Q: A tryptophan on one of the target's helices sits against two loops of a nanobody. The target is a hydrogenase maturation protease from Hymenobacteraceae, or possibly one domain of it.

Target sequence: MNGQETKQTLLIGIGNSAREDDGLGWAFVERVEQEAYFNGDCIYKFQLNLEDADLISKYKLVVFVDAHKGELPEGFRWNRCIPAAGAGFSTHQLEPQSVLYLCQQLYNVQPQAFILVIQGYKWALREGLSLKALGHMGSALKGFMTWIDGYRQEIHGLERRKQ

Starting nanobody: QVQLVESGGGLAKPGGSLRLSCVATGTISRILALGWYRQAPGKDRELVAEIIVYPSTNYADSVKGRFTISRDDAKNAVYLQMSDLKSEDTAVYYCNILSLARRRGSLEVLDYWGQGTRVTVSS

Computed backbone of the complex, before any changes:
Amino acid sequence: MNGQETKQTLLIGIGNSAREDDGLGWAFVERVEQEAYFNGDCIYKFQLNLEDADLISKYKLVVFVDAHKGELPEGFRWNRCIPAAGAGFSTHQLEPQSVLYLCQQLYNVQPQAFILVIQGYKWALREGLSLKALGHMGSALKGFMTWIDGYRQEIHGLERRKQ
Amino acid sequence: QVQLVESGGGLAKPGGSLRLSCVATGTISRILALGWYRQAPGKDRELVAEIIVYPSTNYADSVKGRFTISRDDAKNAVYLQMSDLKSEDTAVYYCNILSLARRRGSLEVLDYWGQGTRVTVSS
Repeated sequence: MNGQETKQTLLIGIGNSAREDDGLGWAFVERVEQEAYFNGDCIYKFQLNLEDADLISKYKLVVFVDAHKGELPEGFRWNRCIPAAGAGFSTHQLEPQSVLYLCQQLYNVQPQAFILVIQGYKWALREGLSLKALGHMGSALKGFMTWIDGYRQEIHGLERRKQ
Repeated sequence: QVQLVESGGGLAKPGGSLRLSCVATGTISRILALGWYRQAPGKDRELVAEIIVYPSTNYADSVKGRFTISRDDAKNAVYLQMSDLKSEDTAVYYCNILSLARRRGSLEVLDYWGQGTRVTVSS
């Protein structure tokens, strides 16, 4: 429509920028969105809900980005998002795995999905990321940009891109 | 026409070791994620170990400290070193590689699975 290309990658930042490091998911996605070469859509959510199953069904690759309260050896961690039915009957706050499960069940498609969590340190009702959380976010950003942007396929054989 | 060829399965005694190998034939450009999954009789397929965006390496709790995943980019290979094997490790093990390819402006996500290699741990 209107001559714009349909995006294949979706980033969803999850959290609350009014609660210090709980804003890490939003801050990460904002930084990626500012990168001129990133070819994907960016969405910011306080929490996931049922409508997000429809949203992600339109993409080939989905990355959920959130803050993490526990300790992570590298200050961040990537996991593959595997569909999983939600627990209980909670009505509107869903985990990424449950959103992916609903996407599969309701729309009969299965995007490839990943979860990035970034270690946070402070959670008070106050804007601004802690210095250590910013450092972890920067490291995760470097990895992400290499991961998503640096790909190509060699027609004539295997290619060692890092050389 | 990419194929994943697993090898290294077989029969082991408790406490023993096996090394699983998975070699991709053909051209794989950029690996987004690679890993090993397993499926025991009557159970769902479960993640055993994975490598995603460097340096994230994840292991199922039941194998932490006993199994090690590694990769050899030059050979398009992924390995699972299994040590201190237990009867609960008995399963068919599957190699998975998720690749991202860009061809003339088109983004493709390619999800490759092997046929599986059986590991049996019994006394």

How certain are the answers about this pair?

A: Every structure and every shift in binding is a computed prediction, unconfirmed by measurement. Numbering runs sequentially along each chain, not by an antibody scheme.

Q: The binder's Leu100, in CDR3, rests on the target's Tyr151. Does Leu100Pro undermine what the starting design does well?

A: No, it is predicted to build on it, and this becomes the template, the best design so far. Pro100 still meets Tyr151, while the binder's Leu107 and Glu108 gain a backbone hydrogen bond and a salt bridge, respectively, to the target's Lys60. Proline may stiffen the loop in a useful shape.

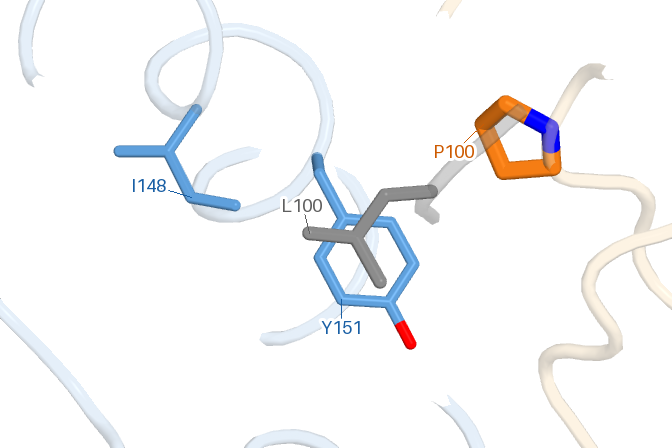
Leu100Pro beside Ile148 and Tyr151, with the old side chain gray, the new one orange and target residues blue. Dashes in these pictures mark polar contacts in a single prediction; a bond that most other predictions lack is treated as absent in the text.

Q: In CDR2, Val53 touches the target's Trp78, Gly143 and Trp147, and Asn58 hydrogen-bonds to its Asn79 and Trp78 backbone. Suppose Val53Trp and Asn58Met come in together. What happens to binding?

A: It probably weakens greatly, so the template stays. Trp53 additionally reaches the target's Phe76 and Phe144, but Met58 only leans on Asn79. Crowding or the lost hydrogen bonds could be responsible; this round cannot separate them.

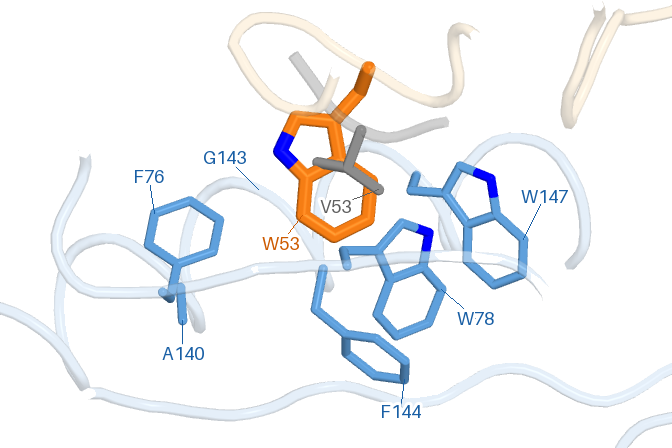
Val53Trp among the target's Phe76, Trp78, Phe144 and Trp147.

Q: CDR1's Leu32 lies against the target's Trp147 and Tyr151, its backbone hydrogen-bonded to Trp147. If we make Leu32Val, do we lose affinity?

A: Yes, predicted affinity falls sharply, and no reliable bound arrangement emerges. Valine is shorter and branches nearer the backbone, so it may fail to reach those rings. Leucine stays.

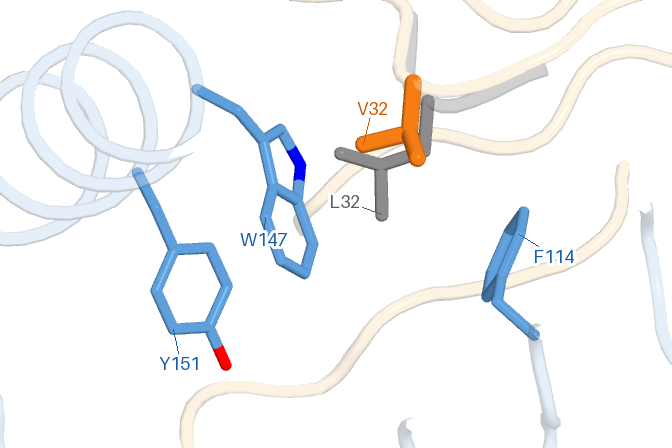
Leu32Val with the target's Phe114, Trp147 and Tyr151.

Q: Does Asn58Tyr, replacing the binder's hydrogen-bond partner for the target's Trp78 backbone and Asn79, reduce affinity?

A: Yes, it reduces computed affinity and is dropped. Tyr58 lies against the target's Arg77 and Asn79 without those bonds, suggesting that this strand prefers a small amide to a ring.

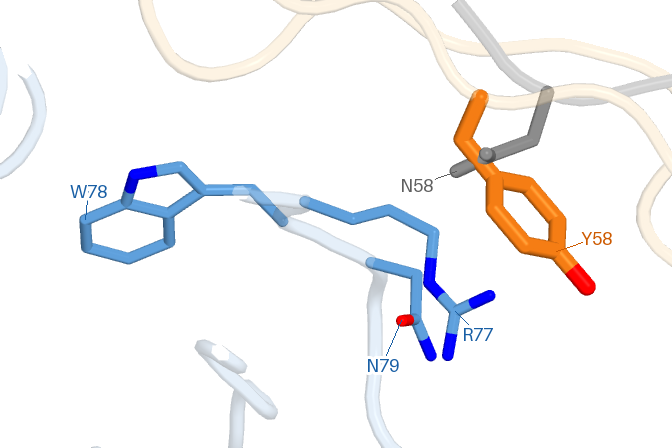
Asn58Tyr beside the target's Arg77, Trp78 and Asn79.

Q: Gly105 in CDR3 only grazes the target's Leu158 and Lys162. Could Gly105Arg boost binding?

A: No, predicted binding stays level, and glycine is retained. Arg105 just brushes Leu158, and the binder's Leu107 loses its bond to the target's Lys60. The added charge apparently finds no partner.

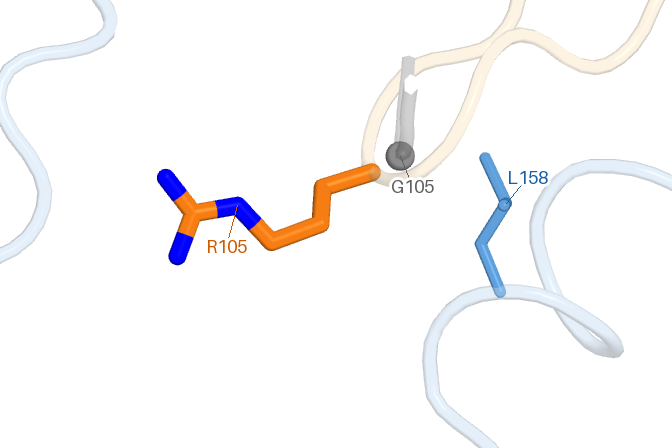
Gly105Arg near the target's Leu158.

Q: CDR2's Pro55 sits against the target's Glu74. Does Pro55Gly undermine the template?

A: No, it improves modelled binding and becomes the new template. Gly55 makes little contact itself, but neighbouring Tyr54 settles onto the target's Gly143 and Thr146 as the binder's Val53 eases away. Glycine's flexibility may let the loop refit against that helix.

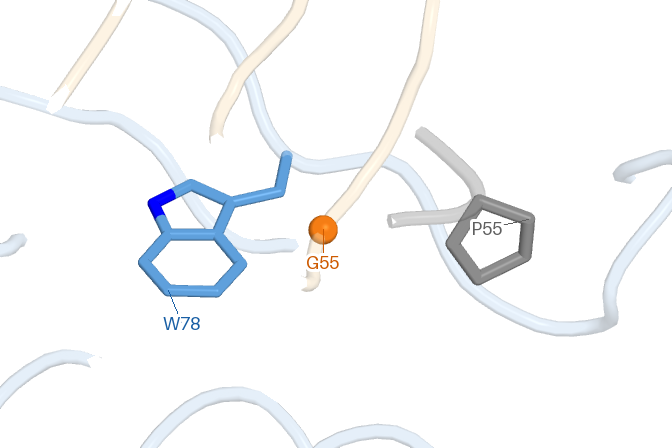
Pro55Gly near the target's Trp78, with the old binder laid onto the new pose.

Q: The binder's Val53 now only skims the target's Trp78 and Trp147, while CDR3's Arg102 touches the target's Leu158. Suppose we introduce Val53Pro and Arg102Met. How does binding respond?

A: It is expected to improve, and both substitutions join the template. Pro53 rests on Trp147, and Met102 lies along the target's Leu158, Glu159 and Lys162. Proline often pairs well with aromatic rings, and methionine removes a positive charge near lysine, but neither can be credited alone.

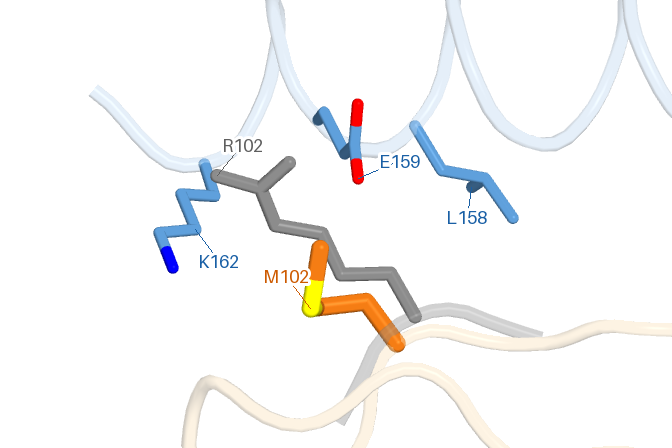
Arg102Met against the target's Leu158, Glu159 and Lys162.

Q: CDR2's Glu50 contacts the target's Asn79 and Arg80, hydrogen-bonding to the latter's backbone, and Pro53 meets the target's Trp147. If we make Glu50Gln and Pro53Ile, do we lose affinity?

A: Yes, the predicted loss is large, with no dependable pose, so neither is kept. Removing a negative charge near Arg80 or reshaping the loop could each contribute.

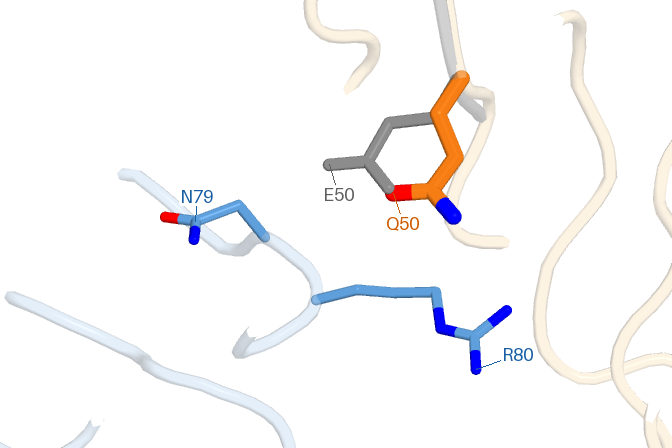
Glu50Gln by the target's Asn79 and Arg80, with the variant laid onto the earlier design's pose.

Q: Like Glu50, the binder's Asp111 engages the target's Arg80, in its case through a salt bridge from CDR3. It also hydrogen-bonds to the target's Gln112. Does Glu50Lys with Asp111Ile reduce affinity?

A: Yes, computed affinity drops steeply, and the template stands. No convincing complex forms. The pair strips acidic groups from around Arg80 and adds a positive charge, so repulsion and the missing salt bridge are plausible causes.

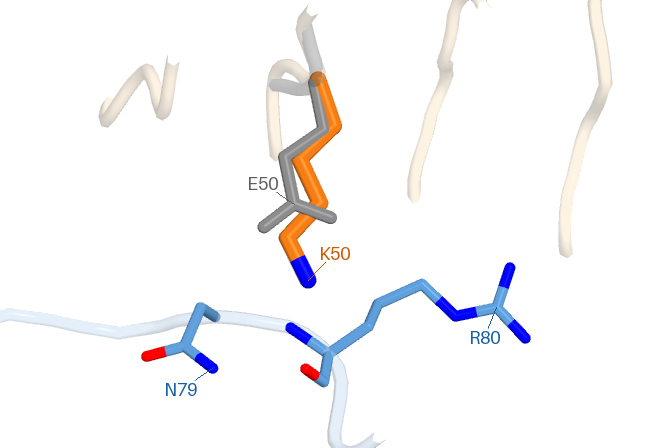
Glu50Lys by the target's Asn79 and Arg80, with the variant superimposed on the earlier design's pose.

Q: The binder's Asn58 still bonds to the backbone of the target's Trp78. Could Asn58Leu strengthen binding?

A: No, it is predicted to weaken it, so asparagine stays. Leu58 touches the target's Asn79, but its side chain cannot hydrogen-bond. Since leucine is close to asparagine in size, this points to the amide's chemistry, consistent with the tyrosine and methionine rounds.

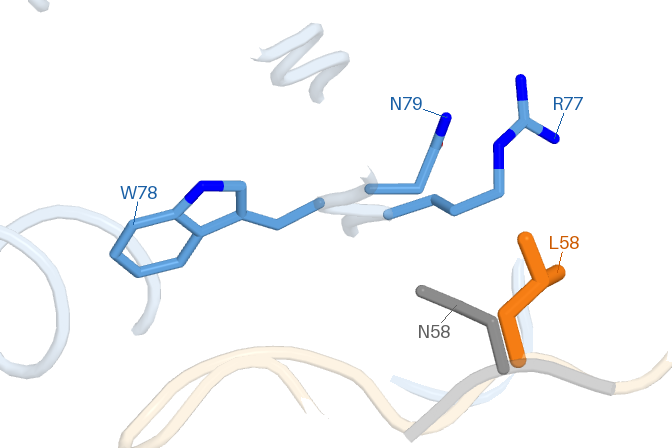
Asn58Leu beside the target's Arg77, Trp78 and Asn79.

Q: The binder's Gly55 lightly brushes the target's Glu74, Phe76 and Trp78. Does Gly55Tyr undermine what the template does well?

A: Yes, severely in the prediction, and glycine remains. Tyr55 nestles among the target's Phe76, Trp78, Gly143 and Phe144 and bonds to its Ala140 backbone. Yet the binder's Pro53 and Tyr54 lose touch with the target's Trp147 and Gly143, respectively. The ring seems to win its place at its neighbours' expense.

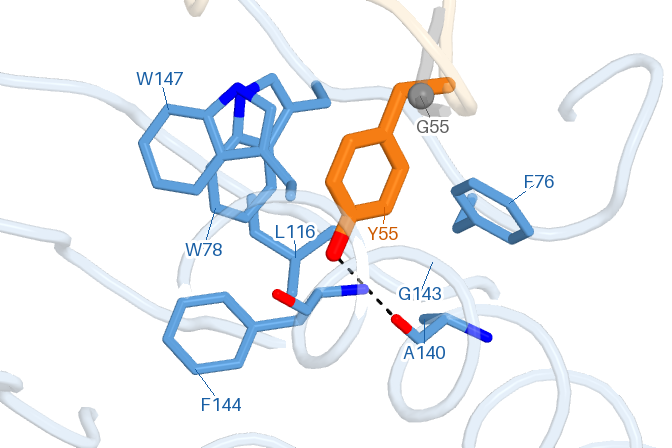
Gly55Tyr among the target's Phe76, Trp78, Ala140, Gly143 and Phe144.

Q: CDR1's Arg30 lies on the target's Gly150 and Glu154, and CDR3's Pro100 on its Tyr151 and Glu154. Suppose Arg30Asn and Pro100Ser are introduced. What happens?

A: Modelled binding becomes far weaker, and both are discarded. The pose shifts, with Asn30 and Ser100 bonding to the target's backbone at Trp147 and Ile148, respectively, while the binder's Leu32 leaves Tyr151. The new bonds apparently cannot repay the lost packing, though neither substitution is tested alone.

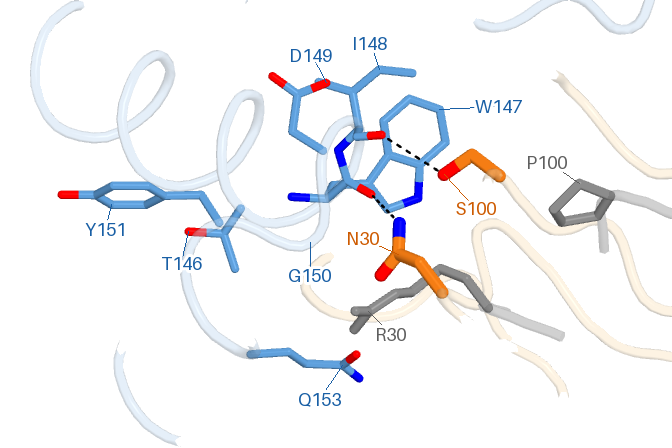
Arg30Asn and Pro100Ser near the target's Trp147, Ile148, Gly150 and Tyr151.

Q: Ser106 in CDR3 has only glancing contact with the target's Lys60. If we make Ser106Tyr, do we lose affinity?

A: No, predicted affinity holds about steady, and the template is unchanged. Tyr106 finds no lasting partner, so this position probably faces mostly solvent. Some packing elsewhere disappears, and the contacts do not explain why that costs so little.

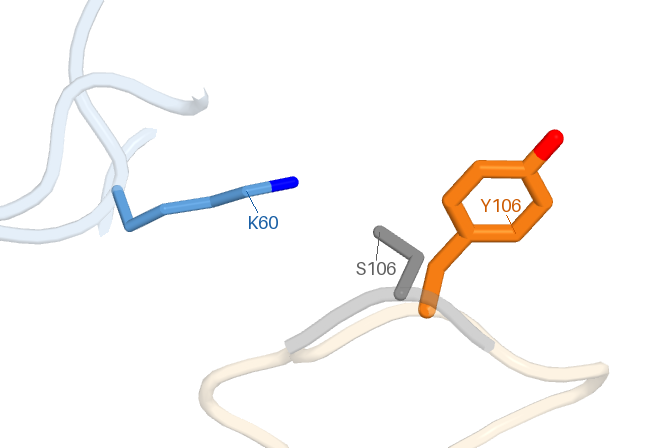
Ser106Tyr near the target's Lys60.

Q: CDR3's Leu98 is tucked against the target's Arg80, Gln112 and Phe114. Does Leu98Asp reduce affinity?

A: Yes, it is expected to reduce it greatly, so leucine stays. The binder shifts, and Asp98 forms a salt bridge with the target's Lys69 instead. Burying a charge beside Phe114 is probably too costly, even with Arg80 nearby.

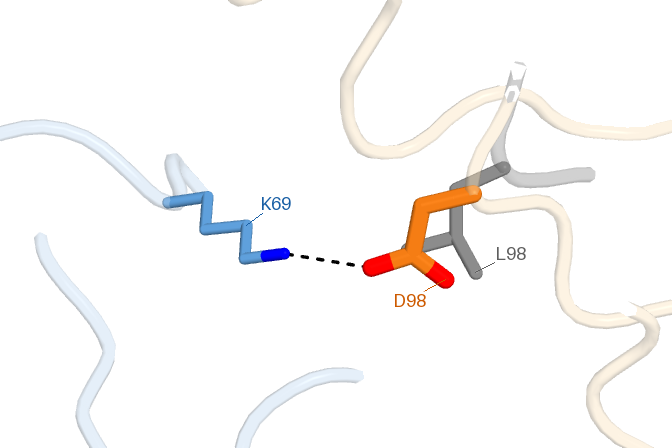
Leu98Asp with the target's Lys69, the old binder laid onto the new pose.

Q: Could Leu98Val, at that same spot against the target's Arg80, Gln112 and Phe114, boost binding?

A: No, computed binding stays about level, and it is not adopted. Val98 keeps Arg80 and Gln112 but no longer reaches Phe114. Nonpolar character seems to matter more here than length.

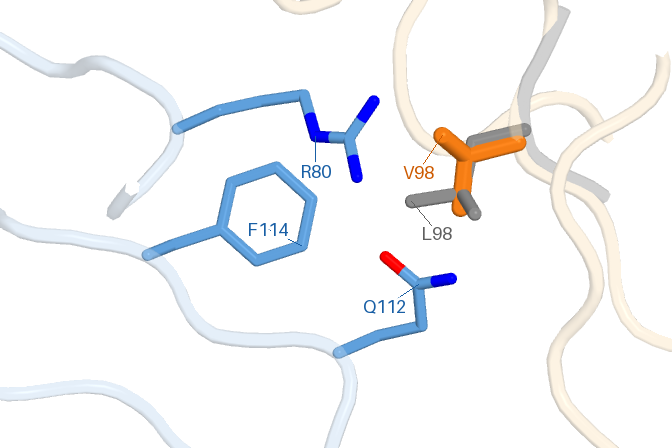
Leu98Val with the target's Arg80, Gln112 and Phe114.

Q: Which design comes out best overall?

A: The one carrying Val53Pro, Pro55Gly, Leu100Pro and Arg102Met, which is predicted to bind far better than the start, with a confidently modelled interface.

Its sequence: QVQLVESGGGLAKPGGSLRLSCVATGTISRILALGWYRQAPGKDRELVAEIIPYGSTNYADSVKGRFTISRDDAKNAVYLQMSDLKSEDTAVYYCNILSPAMRRGSLEVLDYWGQGTRVTVSS

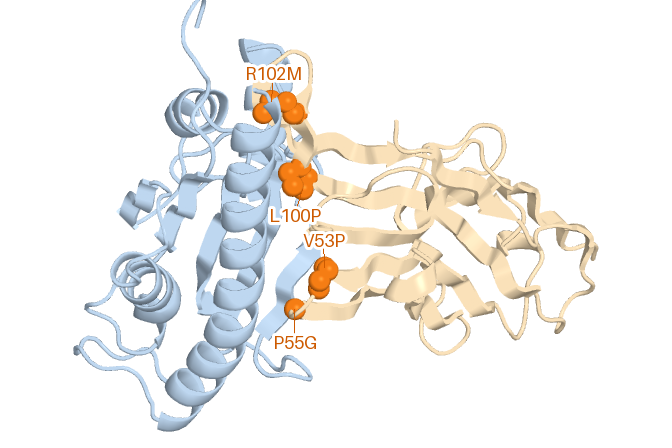
The final complex, with the target pale blue, the binder pale orange and side chains that differ from the start as orange spheres.

Q: So what does this target want from a binder?

A: The predictions favor nonpolar cover for the target's Trp147 and Tyr151, supplied by the binder's Leu32, Pro53, Tyr54 and Pro100, with Met102 reaching the target's Leu158. On the target's strands, they favor Asn58 bonding to the Trp78 backbone, and leucine or valine at binder position 98. The binder's acidic Glu50 and Asp111 look worth keeping around the target's Arg80, though neither is changed alone. Loop shape appears to count too, with proline preferred at binder position 100 and glycine at 55, while 105 and 106 tolerate the larger residues tried.

In the binder, the predictions disfavor shortening Leu32, removing the amide at 58, placing an acid at 98 or putting a bulky ring at 55. New contacts appear to be a poor trade when they displace existing packing on the target's aromatic helix.